The surface this binder covers combines a stretch of exposed β-strand with the loops beside it, including one that carries two cysteines, and the very end of the chain. It belongs to an inhibitor of vertebrate lysozyme from Rhizobiaceae. The binder, a 67-residue miniprotein, lays its first helix across the loops and pairs a short strand with the target's. Every structure and binding effect described here is computed, not measured.

Target sequence: MLPEGGAASMTKRFATLLLVSASMLSPAPLALAASDASPSAQSTQPAAIGNRALNHVVATSPEHKKSLVALLRGRRDLPDWVRTLITSARYVTGMSRVVTLPEGEFELFGACDPRDCPNSHIRILFSPDGKRVWARLIDPAAGPQLLGEPSADQLRALIAPGI

Starting binder: QSDDDEDEERELRSIMKYAYQNMPPEQQEEFIKQAKNLKSYEEIKRFLEQYGMVFVDDDDDDDDDDQ

Predicted starting complex, target first:
């Protein structure tokens, strides 16, 4: 029935299920302790790792920038787009992910050469503070390369597909 | 100028192919449906950015745009 012009009592049935339990009890012997004692030890992870782009981390974290520069420095066998990742960047990157390994948590990034993304790309793994870095490059000319001597577990993270 | 257009289109296809190959299958179907409606480089670039890709082109200041 749709005639809503009817008595208004019909609509009131819907709203009545609010509790009625007058469980009157009571006694809320409350301690007025206003537990405002918040643990303000902001255990935030201010730089929560994960879900961030490589270029952002390089621009905002001196530790990540320094370790990555050191990883790539002097390697003339790397493709140009990798050798200039820091100084004349031209690449595509996705959002980083946290990976949990026996050695702890790490942050996994990826980047590719936009001219040949499927065949020329790098995965980069950082320690959470950015001071240590490892990488695995795939490239048609330079071949596969491991940088930074990753452990076996780190290598398994570095073979993850995608960027 | 048409060389630039061809390079950009090839780069775009390279990136889209890689993104498609590396996403879960349930996202692949939606990716293709949306990608078919995109026509310009800017539309596709924005689309890829919605999938979390960042195009980094850090040419130094004033590289060859307005100079």
């Amino acid at each position: 029935m749709l005639p809503e012009g009817g008595a208004a009592s019909m609509t009131k049935r819907f709203a009545t299920l609010l509790l009625v339990s007058a469980s009157m009890l009571s006694p809320a012997p409350l301690a007025l302790a206003a537990s405002d004692a918040s643990p303000s030890a902001q255990s935030t992870q201010p730089a929560a790792i994960g879900n961030r782009a490589l270029n952002h981390v390089v621009a905002t974290s001196p530790e990540h920038k320094k370790s990555l520069v050191a990883l790539l420095r002097g390697r003339r066998d790397l493709p140009d787009w990798v050798r200039t990742l820091i100084t004349s960047a031209r690449y595509v990157t996705g959002m980083s992910r946290v990976v949990t390994l026996p050695e702890g948590e790490f942050e996994l990034f990826g980047a590719c050469d936009p001219r040949d993304c499927p065949n020329s790309h790098i995965r980069i793994l950082f320690s959470p503070d950015g001071k240590r870095v490892w990488a695995r490059l795939i490239d048609p000319a330079a071949g596969p390369q491991l940088l930074g001597e990753p452990s076996a577990d780190q290598l398994r993270a570095l073979i993850a597909p995608g960027i | 100028q048409s060389d630039d257009d061809e390079d950009e289109e090839r780069e775009l296809r390279s990136i889209m192919k890689y993104a498609y190959q590396n996403m879960p299958p349930e996202q692949q179907e939606e990716f293709i449906k949306q990608a078919k409606n995109l026509k310009s480089y800017e539309e596709i670039k924005r689309f890829l950015e919605q999938y979390g890709m960042v195009f980094v082109d850090d040419d130094d200041d004033d590289d060859d745009d307005d100079q």

Each design mutates the working design, the best one so far, and is compared with it.

The first mutation is methionine 53 to phenylalanine, in the loop just before the binder's strand, where Met53 rests against the target's Val92. Predicted affinity stays about level. The ring keeps that contact and also reaches the target's Ile163, so either hydrophobic side chain seems to serve. Methionine stays.

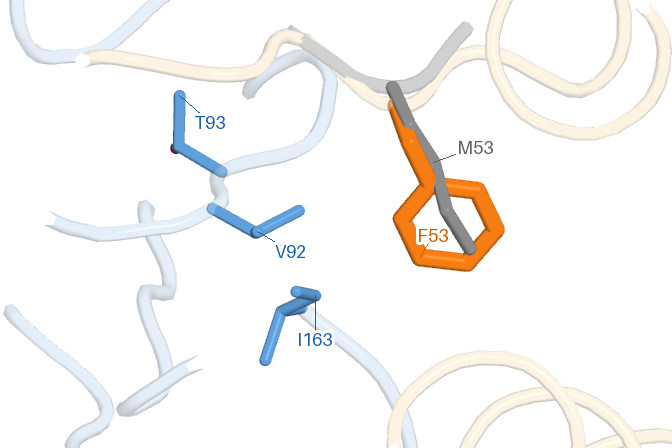
Methionine 53 to phenylalanine near the target's Val92, Thr93 and Ile163, with the old side chain in gray, the new in orange and target residues in blue. Dashes in these pictures mark polar contacts in a single prediction; some don't hold up in repeat predictions, and the text doesn't count them.

Tyrosine 18 to threonine alters a helix residue that touches the target's Cys117, Pro118, His121, Gly162 and Ile163 and hydrogen bonds to the Gly162 backbone. Computed binding hardly moves. Threonine reaches only Cys117, while the binder's Met53 picks up Ile163. Tyrosine is kept, but its broad footprint evidently overstates its contribution.

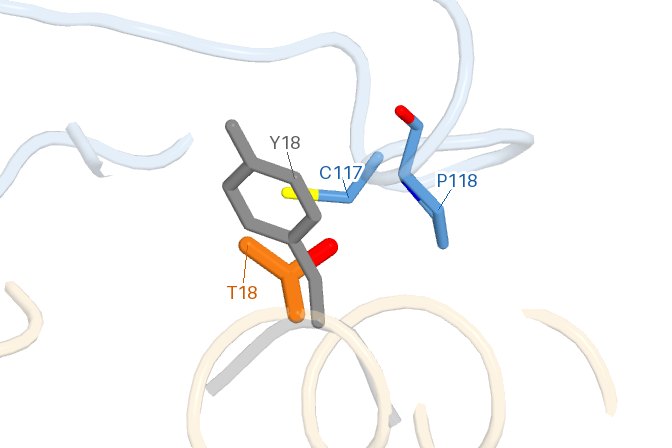
Tyrosine 18 to threonine by the target's Cys117 and Pro118, with the old binder laid onto the new pose.

Valine 54 to alanine and phenylalanine 55 to methionine come together in the binder's strand. Val54 contacts the target's Ala53 and Thr93, and Phe55 sits against its Val92. Predicted affinity falls. Alanine keeps only the backbone hydrogen bond to Thr93, methionine just grazes its surroundings, and the binder's Met53 leaves Val92. New contacts nearby do not appear to offset the thinner packing, for which either mutation could be responsible.

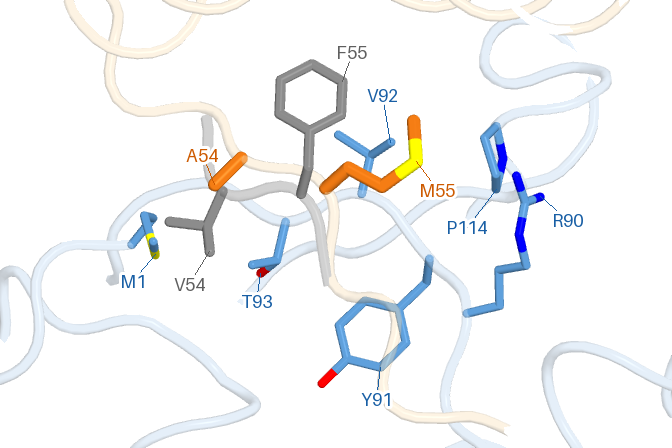
Valine 54 to alanine and phenylalanine 55 to methionine near the target's Arg90 to Thr93 and Pro114, with the old binder overlaid on the new pose.

Phenylalanine 55 to glutamine, on its own, swaps the ring lying on the target's Val92 for a polar chain. The design underperforms in silico. Glutamine still touches Val92, but the binder's Val54 loses its side-chain contacts and Tyr18 lets go of the target's Ile163. A flexible amide is probably a poorer cover for valine than a flat, nonpolar ring.

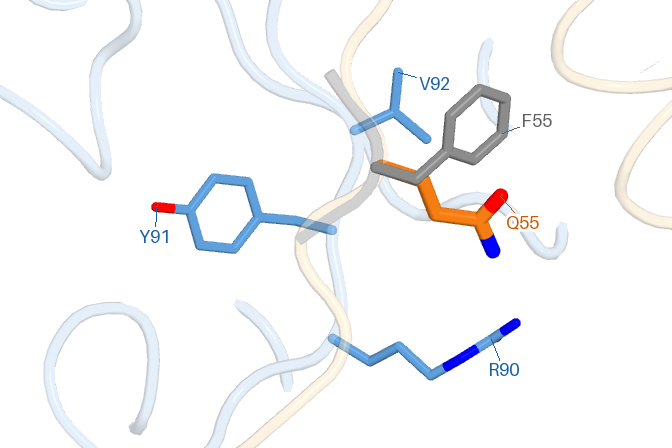
Phenylalanine 55 to glutamine beside the target's Arg90, Tyr91 and Val92.

Just past the binder's strand, aspartate 57 to leucine replaces a residue that only brushes the target's Ala89 and Arg90. No real change in affinity is expected. Leucine settles against Arg90, but extra hydrophobic contact here seems to buy little, and aspartate remains.

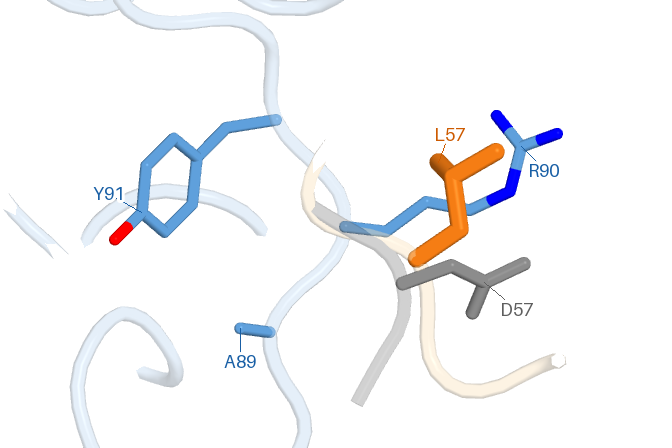
Aspartate 57 to leucine near the target's Ala89, Arg90 and Tyr91.

The next design pairs arginine 10 to asparagine with tyrosine 18 to tryptophan. Arg10 has no lasting contact with the target, while Tyr18 spans from its Cys117 to its chain end. The pair ties with the working design in silico and is not adopted. Asn10 also stays clear. Tryptophan keeps the target's Cys117 and His121 but trades Pro118 and the chain end for Gly110, Ala111 and Cys112, apparently an even exchange in this setting.

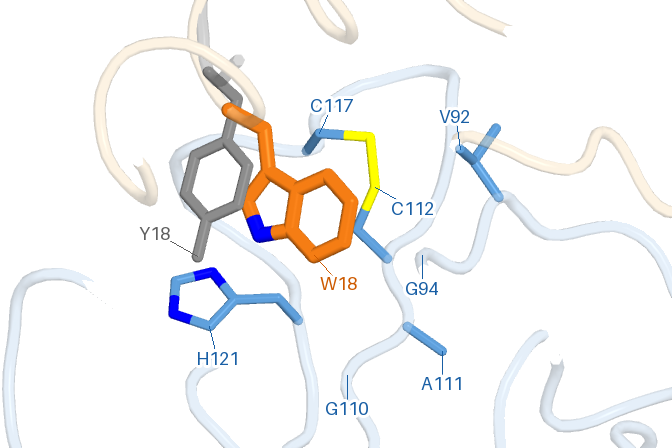
Tyrosine 18 to tryptophan among the target's Gly110, Ala111, Cys112, Cys117 and His121.

Glutamate 11 to tyrosine arrives with glycine 52 to serine. From the helix, Glu11 forms a salt bridge with the target's Arg90 and lies against Pro114 and Arg115; Gly52 skims the target's Thr93 to Met95. Computed binding goes down sharply. Tyrosine retains only Arg115, and serine is as peripheral as glycine was. The lost charge pair is a likely cause, though serine could also strain a loop that needs glycine's flexibility.

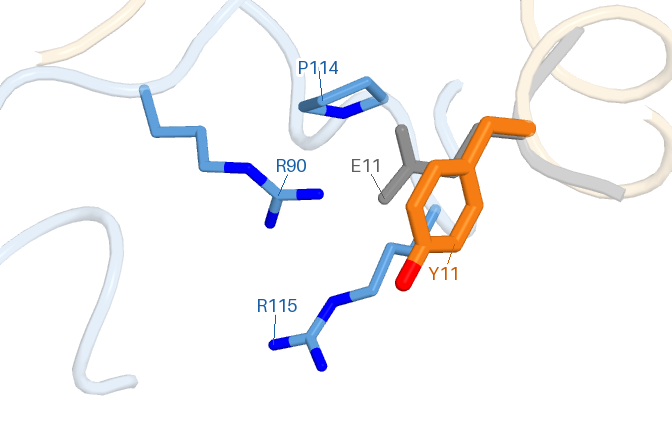
Glutamate 11 to tyrosine near the target's Arg90, Pro114 and Arg115, with the old binder laid onto the new pose.

Arginine 10 to glutamine is combined with methionine 53 to phenylalanine, changing one residue that is clear of the target and one that touches its Val92. Predicted affinity holds steady. Gln10 finds no partner and Phe53 touches only Val92, so the interface is much as before. Neither is carried forward.

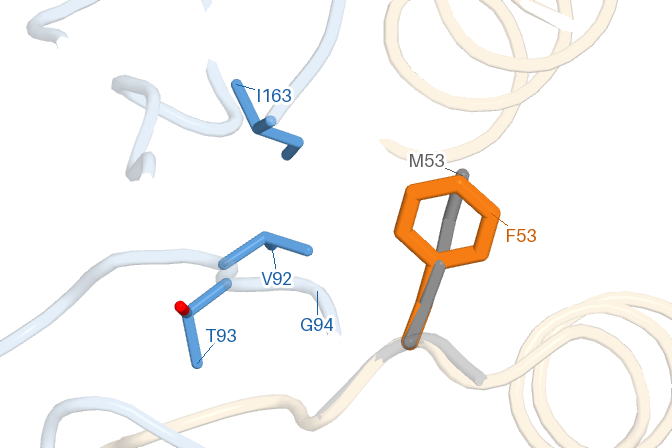
Methionine 53 to phenylalanine with the target's Val92, Thr93, Gly94 and Ile163.

Glutamine 21 to glycine and valine 56 to aspartate affect helix and strand respectively. Gln21 just reaches the target's Pro118, whereas Val56 nestles against the target's Asn55 and Tyr91 and pairs with the Tyr91 backbone. The combination is expected to reduce affinity greatly, and the binder can no longer be placed with confidence. Aspartate puts a charge in a packing position and suits strands poorly, while glycine tends to loosen helices. Either or both could be at work.

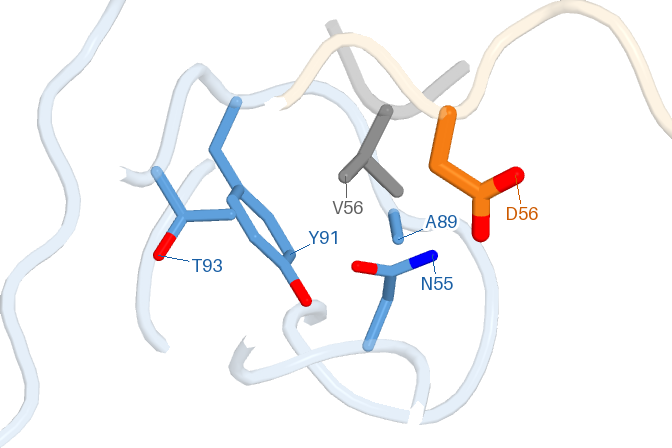
Valine 56 to aspartate near the target's Asn55 and Tyr91, with the variant laid onto the earlier design's pose.

Arginine 10 to glutamine now appears alone, at a helix position with no steady hold on the target. Computed binding is essentially unchanged. Glutamine makes no lasting contact either, as fits a position outside the interface, and arginine stays.

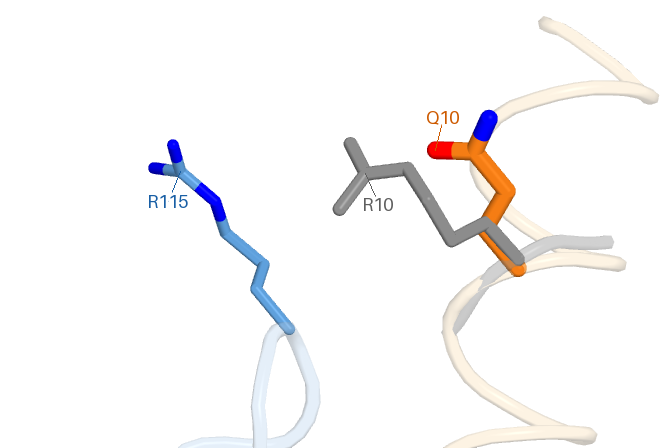
Arginine 10 to glutamine, with the target's Arg115.

Isoleucine 15 to valine trims one carbon from a helix residue that touches the target's Val92 and Pro114. Predicted affinity rises, and this becomes the working design. Valine keeps both contacts, and the binder's Met53 now reaches the target's Ile163. The smaller side chain may let the surfaces settle together more comfortably, though the contacts alone do not explain the gain.

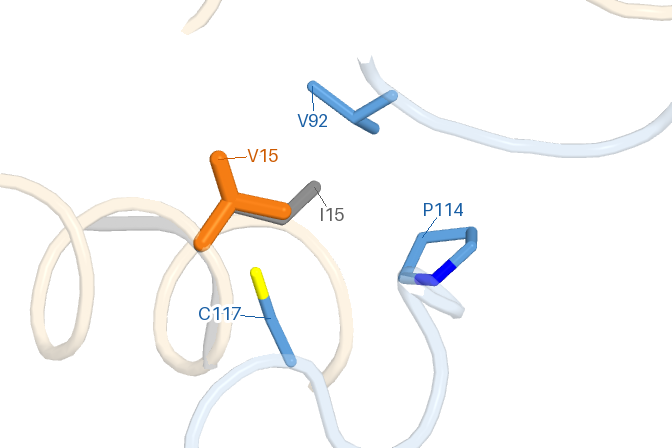
Isoleucine 15 to valine beside the target's Val92, Pro114 and Cys117.

With Val15 in place, phenylalanine 55 to glutamate puts an acid where the ring meets the target's Val92. The design underperforms badly in silico. Glutamate forms a salt bridge with the target's Arg90 but abandons Val92, and the binder's Asp58 loses its backbone bond to the target's Ala89. Even with new contacts from the helix, a charge pair seems a poor substitute for the ring's packing.

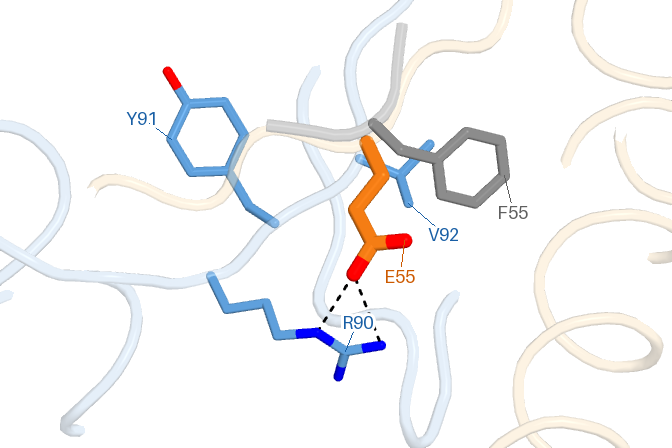
Phenylalanine 55 to glutamate near the target's Arg90, Tyr91 and Val92, with the old binder overlaid on the new pose.

Tyrosine 18 to tryptophan returns, this time with aspartate 57 to asparagine. In the working design, Tyr18 keeps its broad footprint and hydrogen bonds to the target's His121, while Asp57 forms a salt bridge with the target's Arg90. Computed binding goes up, and both mutations join Val15 in the working design.

Tryptophan touches the target's Val92, Thr93, Gly110, Ala111, Cys112, Cys117 and His121, linking strand and cysteine loop. Asparagine, whose amide can donate hydrogen bonds, engages the backbone of the target's Ser88 and Ala89 and rests against Ala89 and Arg90, while the binder's Asp58 releases Ala89. Since the earlier tryptophan design only tied, the gain may come from Asn57, from a better ring fit beside Val15, or from both.

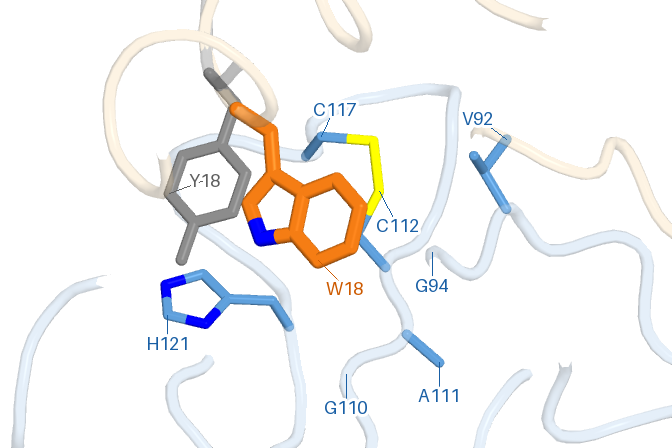
Tyrosine 18 to tryptophan amid the target's Val92, Gly110, Ala111, Cys112, Cys117 and His121.

Phenylalanine 55 to leucine keeps the side chain on the target's Val92 hydrophobic but removes the ring. Predicted affinity falls steeply. Leucine touches both Val92 and Pro114, yet the binder's Val54 loses its packing and Asn57 its bond to the target's Ala89. Hydrophobicity alone is apparently not enough; the ring's size and shape may keep the whole strand seated.

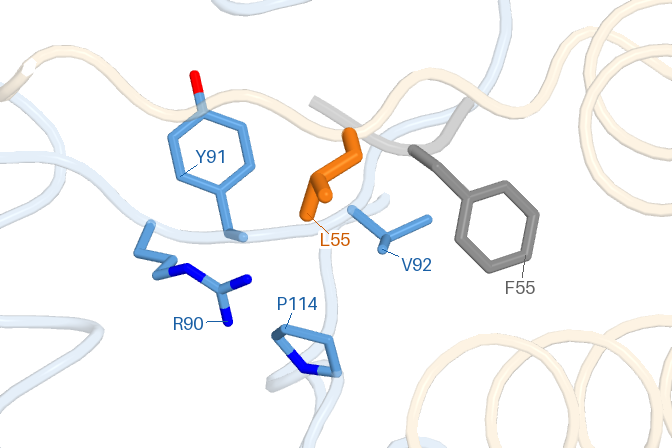
Phenylalanine 55 to leucine near the target's Arg90, Tyr91, Val92 and Pro114.

Glutamate 11 to glycine and valine 56 to alanine shorten the residue that pairs with the target's Arg90 and the one that meets its Asn55 and Tyr91. The result is far inferior by the score, with no reliable bound arrangement. Helix and strand have probably both lost grip, but the two effects cannot be separated.

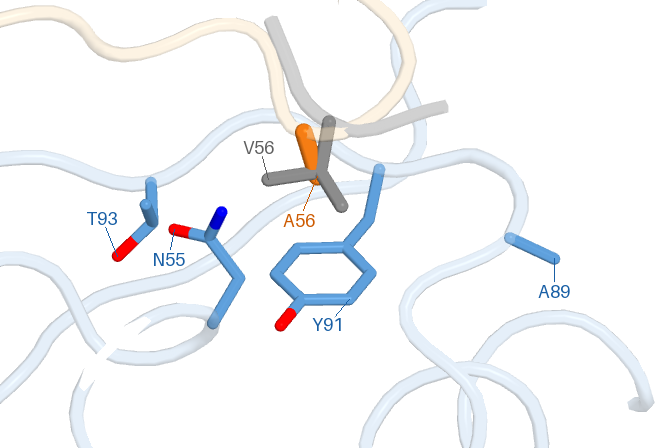
Valine 56 to alanine by the target's Asn55, Ala89, Tyr91 and Thr93.

Serine 14 to leucine and asparagine 22 to tyrosine both enlarge helix residues. Ser14 hydrogen bonds to the backbone of the target's Pro114 and Cys117, and Asn22 now only grazes its Gly162 and Ile163. Computed binding goes down. The binder shifts, with leucine against the target's Pro118 and tyrosine against Arg123 and Ile163, where it also gains a backbone bond. Leucine cannot make serine's hydrogen bonds, a plausible cost, although either bulky newcomer could drive the shift.

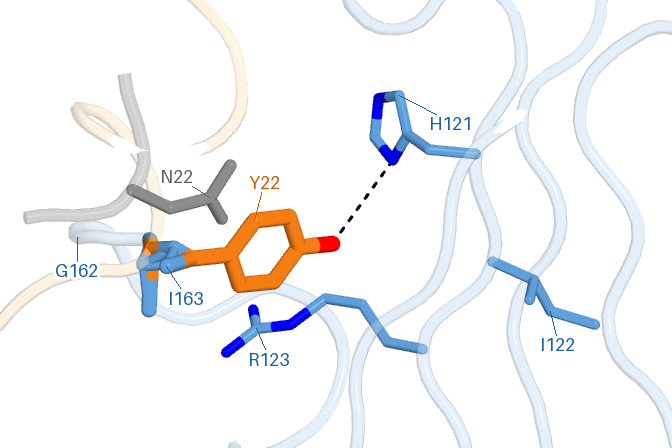
Asparagine 22 to tyrosine near the target's His121, Arg123, Gly162 and Ile163.

Glutamate 11 to tryptophan, with asparagine 22 to histidine, changes the partner of the target's Arg90 and the light contact at its chain end. A large reduction in affinity is expected. Tryptophan touches the target's Arg90, Pro114 and Arg115 but cannot form a salt bridge, and histidine meets Ile163. All three designs lacking Glu11 fare much worse in silico, which points to its charge, although each carries a second mutation.

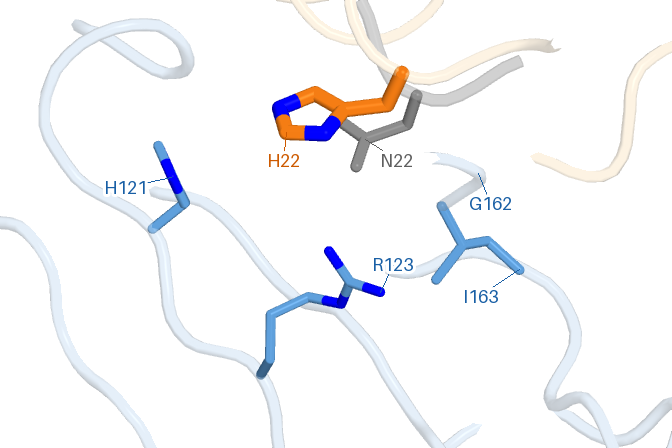
Asparagine 22 to histidine with the target's His121, Arg123, Gly162 and Ile163.

Valine 54 to serine makes a polar residue of one that lies against the target's Ala53 and Thr93. Predicted affinity drops a long way. The backbone bond to Thr93 survives, but the side-chain packing vanishes and the binder's Asn57 slips off the target's Ala89. Valine's branched, nonpolar side chain probably both fills this spot and favors the strand shape.

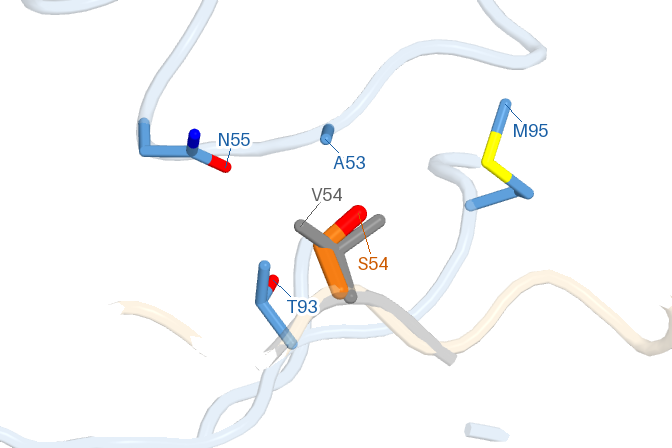
Valine 54 to serine near the target's Ala53, Asn55, Thr93 and Met95.

Glutamine 1 to methionine changes the binder's first residue, which has no steady target contact. The design underperforms in silico. Methionine makes no lasting contact either, and distant Asn57 loses its hold on the target's Ala89. Nothing local explains this, a reason to read other outcomes of this size cautiously.

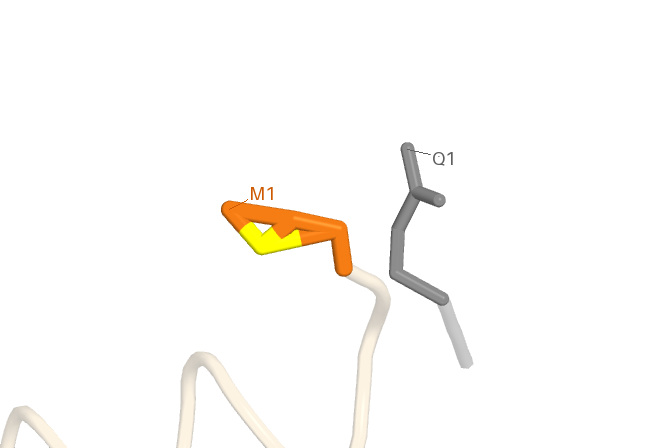
Glutamine 1 to methionine, with no target residue close enough to draw.

The best design overall carries isoleucine 15 to valine, tyrosine 18 to tryptophan and aspartate 57 to asparagine. Its predicted affinity is far above that of the starting binder, and its interface is modelled with confidence.

Final binder: QSDDDEDEERELRSVMKWAYQNMPPEQQEEFIKQAKNLKSYEEIKRFLEQYGMVFVNDDDDDDDDDQ

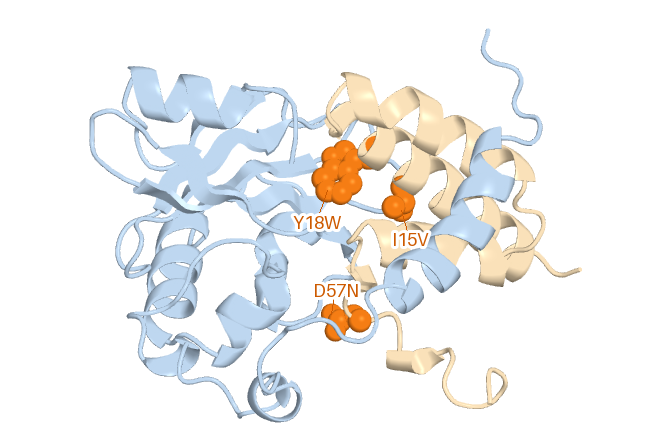
The final complex, with the target in pale blue, the binder in pale orange and side chains that differ from the start as orange spheres.

For this target, the predictions favor a binder strand paired with the target's Tyr91 and Thr93 and backed by well-fitted nonpolar side chains. The clearest preferences are the binder's Phe55 over the target's Val92 and its Val54 against the target's Ala53 and Thr93. Binder Val56 also looks important, though it is only changed in paired mutations.

On the binder's helix, they favor a compact valine at 15 and, on paired evidence, glutamate at 11 facing the target's Arg90 and serine at 14 bonding to the cysteine loop's backbone. Tryptophan at 18 and asparagine at 57 are favored together, on a binder that already has Val15. Binder position 10 tolerates polar swaps, and 53 accepts methionine or phenylalanine.

The predictions argue against shrinking the strand's side chains or making them polar, against replacing the ring at 55 even with another hydrophobic residue, and against giving up the charge at 11 or serine's hydrogen bonds at 14 for bulk.